A strand surface crowded with aromatic side chains offers a binder plenty of grease to grip, but here charged residues of both signs lie among the rings. A binder must cover the flat hydrophobic faces without burying a charge badly or placing it beside its like. The target was a SWIM-type domain-containing protein from Acrocarpospora, and the binder was a nanobody, which meets its target mainly through three loops, CDR1, CDR2 and CDR3. Everything below, complexes and changes in binding alike, was computed by a model that judged predicted interfaces; nothing was measured.

Target sequence: MAARSLHELAESQLSATTPQARIRGRELEMAGAVQVLRFTPRMVVAEVDDSTTRVEMGVTDEYLWWYCSCVEGRTGAFCGHCVATALAIGRTPR

Starting nanobody: QVQLQESGGGLVQPGGSLTLSCAASGYTKKIPFFGWFRQAPGKENEGVAAIFVDIDYTTYADSVKGRFTISRDNAKDTVYLRMNSLKPEDTAIYYCASGKNLGLNPDQYKYWGQGTQVTVSS

Modelled complex:
Amino acid sequence: MAARSLHELAESQLSATTPQARIRGRELEMAGAVQVLRFTPRMVVAEVDDSTTRVEMGVTDEYLWWYCSCVEGRTGAFCGHCVATALAIGRTPR
Amino acid sequence: QVQLQESGGGLVQPGGSLTLSCAASGYTKKIPFFGWFRQAPGKENEGVAAIFVDIDYTTYADSVKGRFTISRDNAKDTVYLRMNSLKPEDTAIYYCASGKNLGLNPDQYKYWGQGTQVTVSS
Repeated sequence: MAARSLHELAESQLSATTPQARIRGRELEMAGAVQVLRFTPRMVVAEVDDSTTRVEMGVTDEYLWWYCSCVEGRTGAFCGHCVATALAIGRTPR
Repeated sequence: QVQLQESGGGLVQPGGSLTLSCAASGYTKKIPFFGWFRQAPGKENEGVAAIFVDIDYTTYADSVKGRFTISRDNAKDTVYLRMNSLKPEDTAIYYCASGKNLGLNPDQYKYWGQGTQVTVSS
């Protein structure tokens, strides 16, 4: 089985994400709120200009993992900030 | 495959201390999240502590705050749970798990160890 990229796994996670988070993430990404600080085929670090939150996402083994410093993200949710970051990196495979 | 093995369980008196270890193996990439869970007889699986290893950000169940500390070995994917001021209600099988995100919900965790028994008895 071919290894799935960060982009592929993040895009797949969007379909399992709440509509509220998807809407918020799209708004943030369209507003240019995502500043990608580090981006490799297997990991992204970003700051999102929504109370200056930090997002980290990556691939370990065959699964996507994520972290967001916001209140919702600290409970493990794939929050609007995570969605915004996934959308920002989804346009250009590395 | 990620493989997790707990150790360090045992019998201890109330007020005592015990440190559990979780060794990760069988993988080629860094594990970003570890969690400790426990299940007492007749109770549901309960999240105890979790860590995001990139920045050592930790979270704890209210029932163990101030008594338990999750930590990790800087050089290896080994995670510890230091348990102080143990109470009979801490008696349970303790599980180490590797997760997809930070939190104390078992559904957030993909790989699980086999468990180690901790018994706190007067």

Residues are numbered sequentially along each chain. The target's site included strand residues Arg54, Glu56, Thr60, Tyr63, Leu64, Trp65, Trp66 and Tyr67, with Asp61 and Gly76 in loops and Gly73, Arg74 and Thr75 in a helix. The starting nanobody's interface could not be modelled reliably, so its contacts were uncertain. Each variant below carried one substitution.

T28D changed a CDR1 residue of the starting nanobody. It was predicted to stabilize the complex and became the current lead. No dependable contacts were available for Thr28, but Asp28 was modelled in a salt bridge with the target's Arg42. It also sat near the target's Asp61, a like charge. The attraction to Arg42 probably outweighed that repulsion.

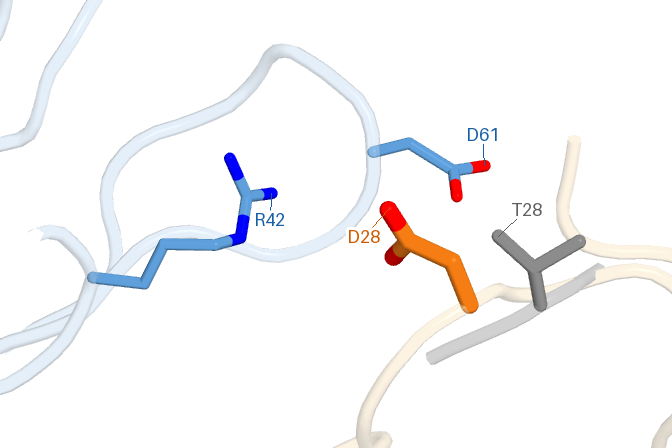
Close-up of T28D, with the old side chain gray, the new one orange and the target's Arg42 and Asp61 blue. Each close-up shows one of several predicted models, with close polar atoms joined by dashes; the text goes by what most predictions agree on, which may be fewer bonds.

D28F put an aromatic ring at the same CDR1 position. It was disfavored by the calculation, and the lead kept Asp28. The salt bridge to the target's Arg42 could not survive, since phenylalanine has no charge, and the variant gave no trustworthy interface to show what replaced it. Losing that charge pairing is the likeliest reason for the decline.

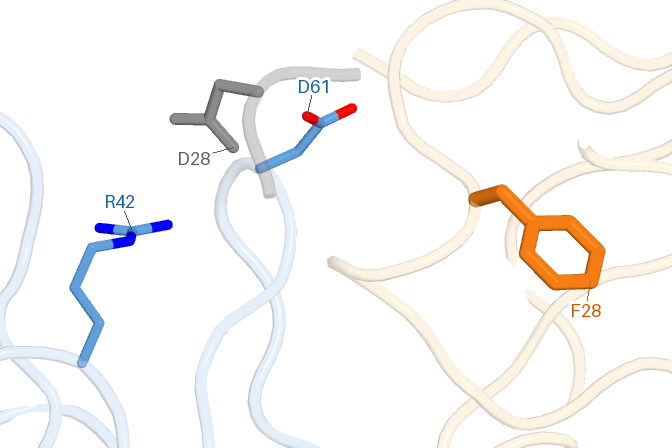
Close-up of D28F laid onto the earlier design's pose, with the target's Arg42 and Asp61.

L102V trimmed a hydrophobic side chain in CDR3. Predicted affinity was much higher, and Val102 was carried forward. Leu102 had been held by a hydrogen bond between its backbone and that of the target's Gly76; Val102 instead rested against the target's Arg74. Valine is smaller and may have fitted more easily, but exchanging one contact for another does not explain so large a gain.

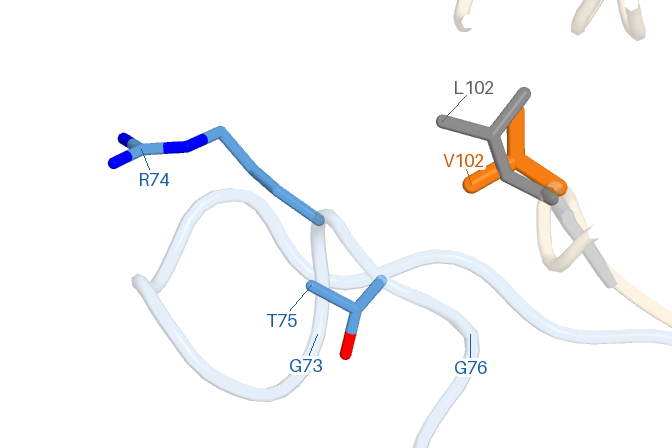
Close-up of L102V, with the target's Gly73, Arg74, Thr75 and Gly76.

K110L replaced a charged CDR3 side chain with a hydrophobic one. The calculation saw essentially no difference, and the lead retained Lys110. Both residues lay against the target's Tyr63. Lysine has a long hydrocarbon stretch beneath its charge, so either side chain could plausibly cover the ring, and the charge itself seemed to matter little.

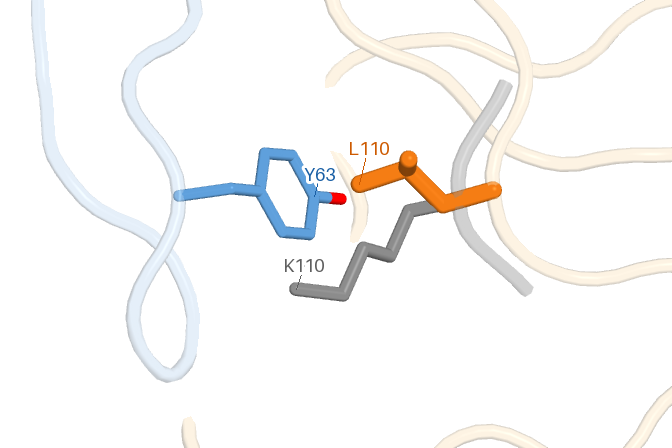
Close-up of K110L, with the target's Tyr63.

N101Q lengthened a CDR3 side chain while keeping its amide. It was predicted to destabilize the complex severely, so Asn101 stayed. In the lead, Asn101 nestled against the target's Trp66 and Gly76; with Gln101, the interface could no longer be modelled with confidence. Since the two residues share the same chemistry, the extra length is the likely culprit.

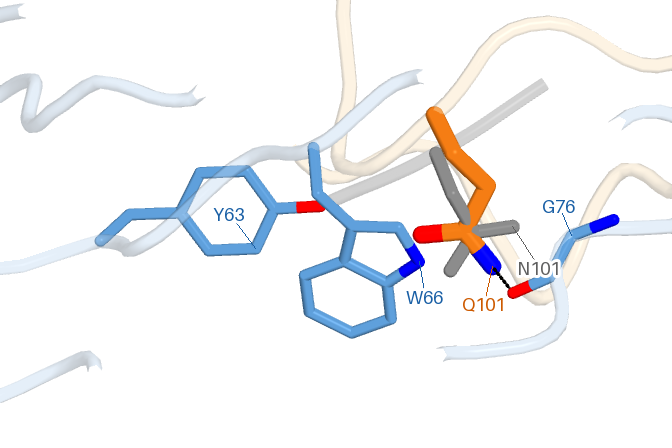
Close-up of N101Q, with the target's Tyr63, Trp66 and Gly76.

F52L exchanged an aromatic CDR2 side chain for an aliphatic one. Predicted affinity fell sharply, and the lead kept Phe52. That ring had made contact with the target's Glu56, Trp65 and Tyr67, whereas the leucine variant yielded no reliable interface. Leucine is still hydrophobic, so the loss suggests that this aromatic patch called for a flat ring and not simply for grease.

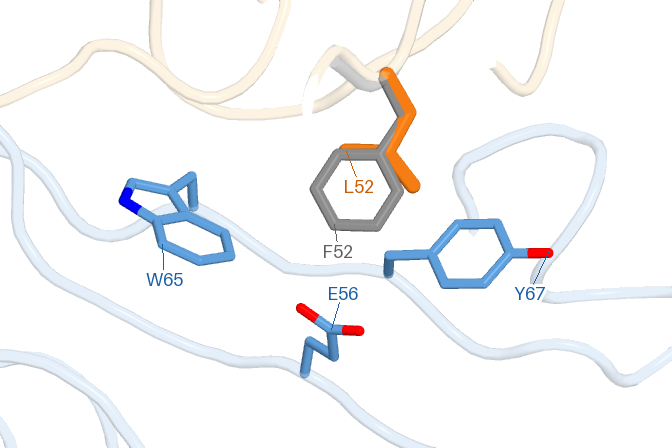
Close-up of F52L laid onto the earlier design's pose, with the target's Glu56, Trp65 and Tyr67.

F52Y kept the ring at that CDR2 position and added a hydroxyl. It was neither favored nor disfavored to any real degree, and Phe52 remained in the lead. Tyr52 preserved the packing against the target's Glu56, Trp65 and Tyr67 and gained a hydrogen bond to Glu56. Perhaps the new bond did little more than repay the cost of taking a polar group out of water.

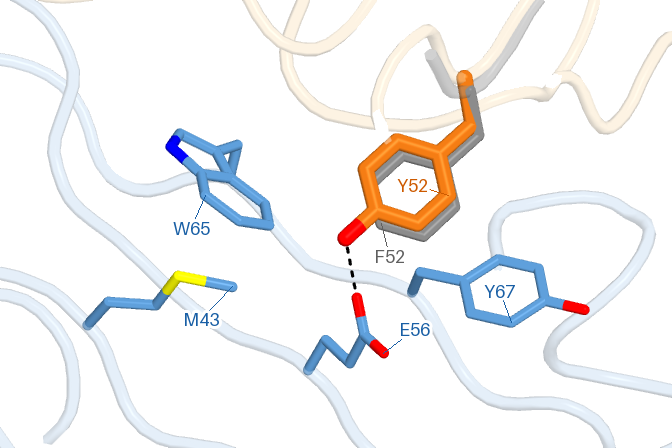
Close-up of F52Y, with the target's Met43, Glu56, Trp65 and Tyr67.

F33L made the aromatic-to-aliphatic exchange in CDR1. The complex was predicted to be strongly destabilized, and Phe33 was retained. In the lead, Phe33 lay against the target's Trp65 and Trp66; no credible interface emerged with leucine. As an inference, the two tryptophans were better matched by an aromatic ring than by a smaller, aliphatic side chain.

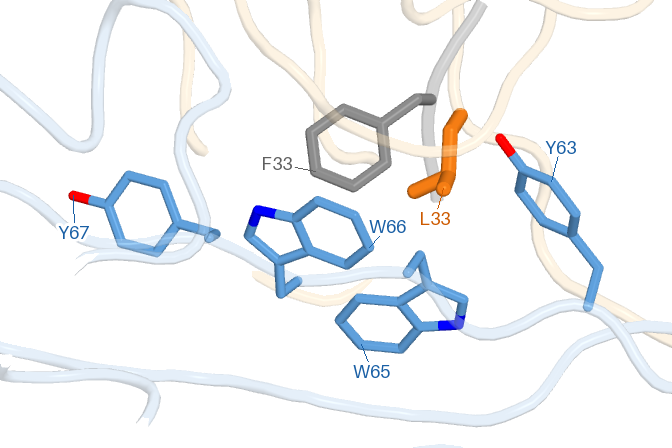
Close-up of F33L, with the target's Tyr63, Trp65, Trp66 and Tyr67.

K100V swapped a long, charged CDR3 side chain for a short hydrophobic one. It was disfavored by the calculation, and the lead kept Lys100. This was a surprise on contacts alone: the backbone hydrogen bond to the backbone of the target's Trp66 persisted, and Val100 touched Leu64 and Trp65 as well as the Tyr63 and Trp66 that lysine had covered. The contacts therefore leave the drop unexplained.

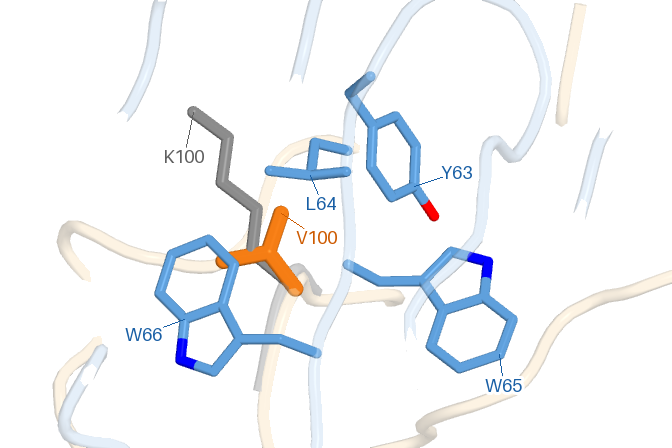
Close-up of K100V, with the target's Tyr63, Leu64, Trp65 and Trp66.

D28H returned to the CDR1 position facing the target's Arg42. It was predicted to weaken binding greatly, and Asp28 stayed in place. Histidine is neutral or positively charged, so it could not replace aspartate's salt bridge with Arg42, and the variant had no reliable interface. The result agrees with D28F: at this point in the lead, a negative charge appeared to be what counted.

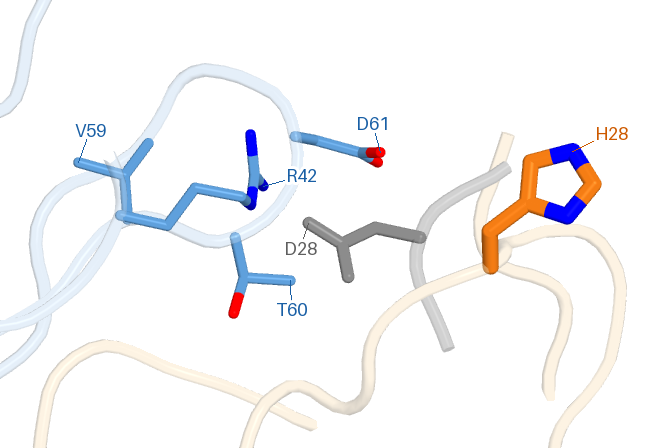
Close-up of D28H laid onto the earlier design's pose, with the target's Arg42, Val59, Thr60 and Asp61.

G99H introduced a bulky ring where CDR3 had no side chain at all. The calculation disfavored it heavily, and Gly99 was kept. Glycine had made only slight contact with the target's Tyr63 and Trp65, so little direct binding was there to lose. More probably the added bulk could not be accommodated, although no dependable model of the variant exists to confirm it.

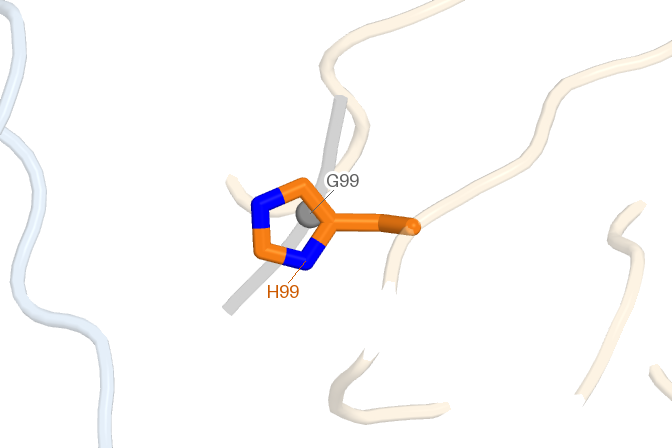
Close-up of G99H, where no target residue lies close enough to be drawn.

K30Y replaced a CDR1 lysine with an aromatic residue. The complex was predicted to be more stable, and Tyr30 joined the lead. The hydrogen bond from the backbone of residue 30 to the target's Thr60 was unchanged, while the new ring packed against Trp65. Neighboring Lys29 also gained contact and a salt bridge with the target's Asp61. Ring stacking onto tryptophan is a reasonable explanation, but Lys29's share cannot be separated out.

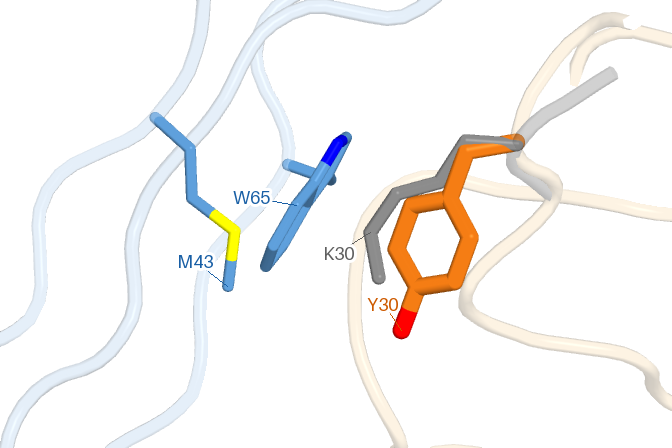
Close-up of K30Y, with the target's Met43 and Trp65.

K100N tested a short polar side chain at the CDR3 position where valine had been tried. Predicted affinity was lower, and Lys100 remained. Asn100 kept the backbone pairing with the target's Trp66 and some packing on it, and its side chain formed a hydrogen bond to the backbone of Leu64, but contact with Tyr63 disappeared. Valine and asparagine both lack lysine's length and charge, and either shortfall may be to blame.

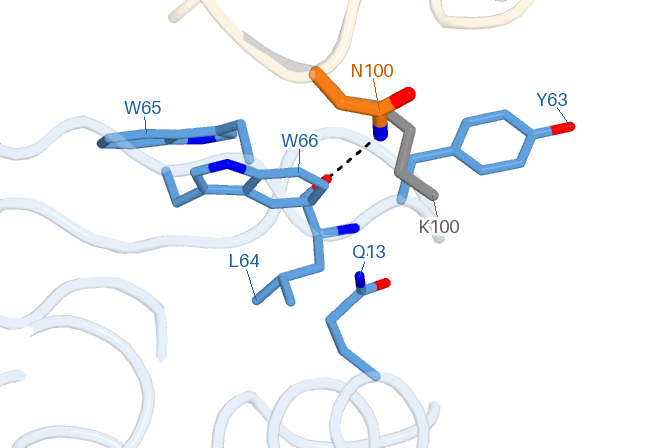
Close-up of K100N, with the target's Gln13, Tyr63, Leu64, Trp65 and Trp66.

T59H enlarged a side chain at the edge of CDR2. It was favored by the calculation, and His59 was carried forward. Thr59 had only grazed the target's Arg74, whereas His59 settled against Thr75. Elsewhere, the binder's Lys29 now touched Thr60 and its Val102 reached Thr75. A larger side chain probably filled space that threonine had left open, with those secondary contacts possibly helping.

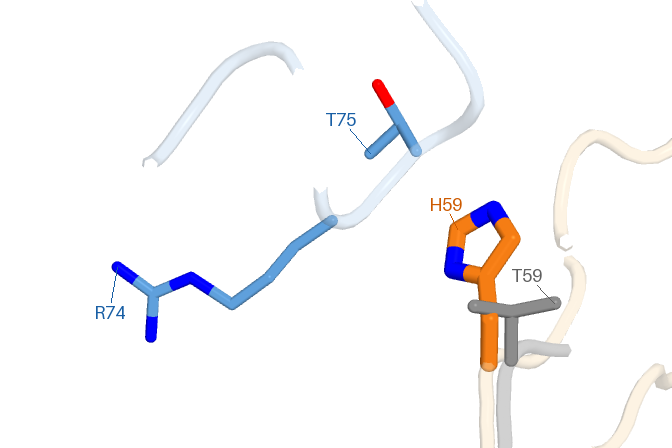
Close-up of T59H, with the target's Arg74 and Thr75.

K110R kept the positive charge at a CDR3 position already tested with leucine. Predicted affinity was practically unchanged, and the lead retained Lys110. Arg110 lay against the target's Tyr63, as lysine and leucine had. Any of the three seems long enough to cover part of that ring, which would account for the indifference.

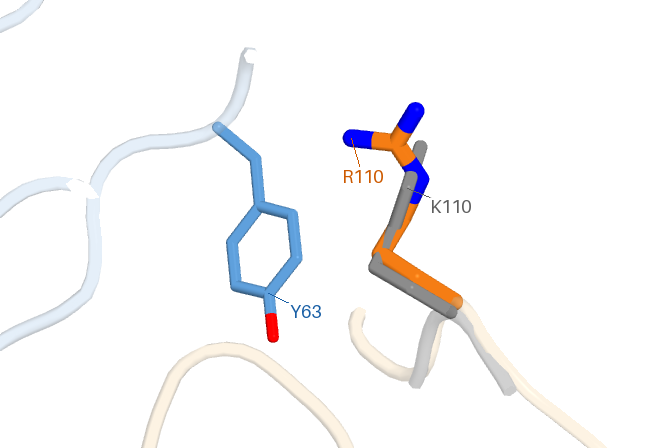
Close-up of K110R, with the target's Tyr63.

D54K reversed a charge in CDR2. It was predicted to destabilize the complex markedly, so Asp54 stayed. Simple electrostatics might have suggested otherwise, because Asp54 sat beside the target's Glu56, a like charge, and Lys54 escaped that clash and packed on Trp65. Yet Lys29 lost its contacts with Thr60 and Asp61, including the salt bridge. That loss may explain part of the penalty.

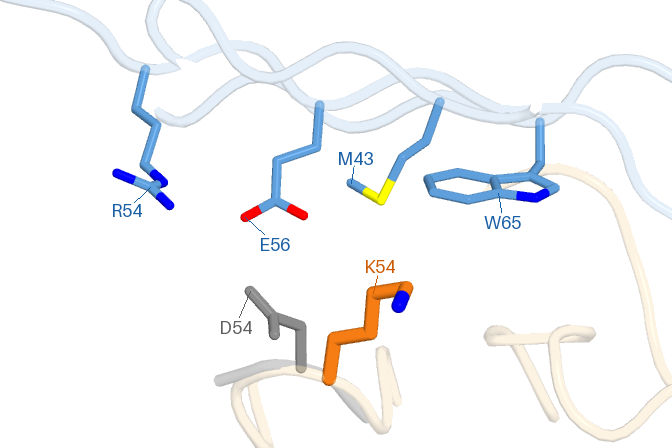
Close-up of D54K, with the target's Met43, Arg54, Glu56 and Trp65.

The best design overall was therefore the lead carrying T28D, L102V, K30Y and T59H, with a predicted affinity far above that of the starting nanobody and an interface modelled with confidence.

Final nanobody: QVQLQESGGGLVQPGGSLTLSCAASGYDKYIPFFGWFRQAPGKENEGVAAIFVDIDYTHYADSVKGRFTISRDNAKDTVYLRMNSLKPEDTAIYYCASGKNVGLNPDQYKYWGQGTQVTVSS

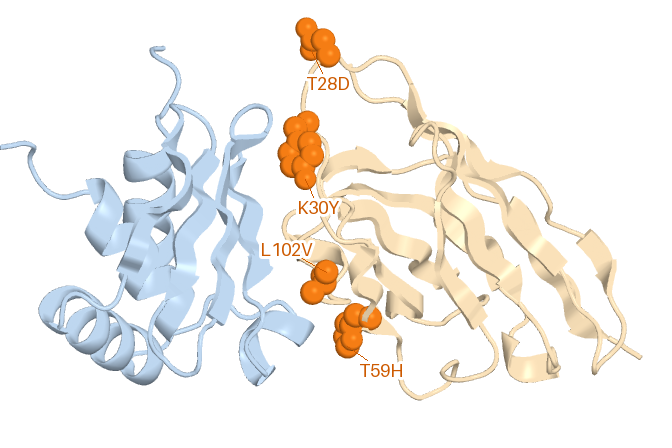
The whole final complex, with the target pale blue, the binder pale orange and the side chains that differ from the start shown as orange spheres.

What this target wants from a binder, as far as the predictions show, is first of all aromatic cover. They favor Phe33 and Tyr30 in CDR1 against Trp65, and a ring at position 52 in CDR2 over Trp65 and Tyr67; phenylalanine and tyrosine served equally at 52, while leucine failed at both 33 and 52. Tyr57 and Ile55 added contacts in the final model but were never varied.

Charge needs placing with care. Lys29 paired with the target's Asp61, though it was never tested directly. Aspartate was preferred to threonine, phenylalanine and histidine at position 28, yet its salt bridge with Arg42 was absent from the final model's contacts, so that explanation is provisional. Asp54 is best left alone, despite its proximity to Glu56.

In CDR3, the predictions favor compact residues at three neighboring positions: glycine at 99, asparagine at 101 and valine at 102. Lysine was preferred at 100 to either shorter replacement, while position 110 accepted lysine, arginine or leucine over Tyr63. At the edge of CDR2, histidine at 59 was favored over threonine, beside Thr75. The changes to avoid are aliphatic replacements for the key rings, extra length or bulk at 99 and 101, and a positive charge at 54.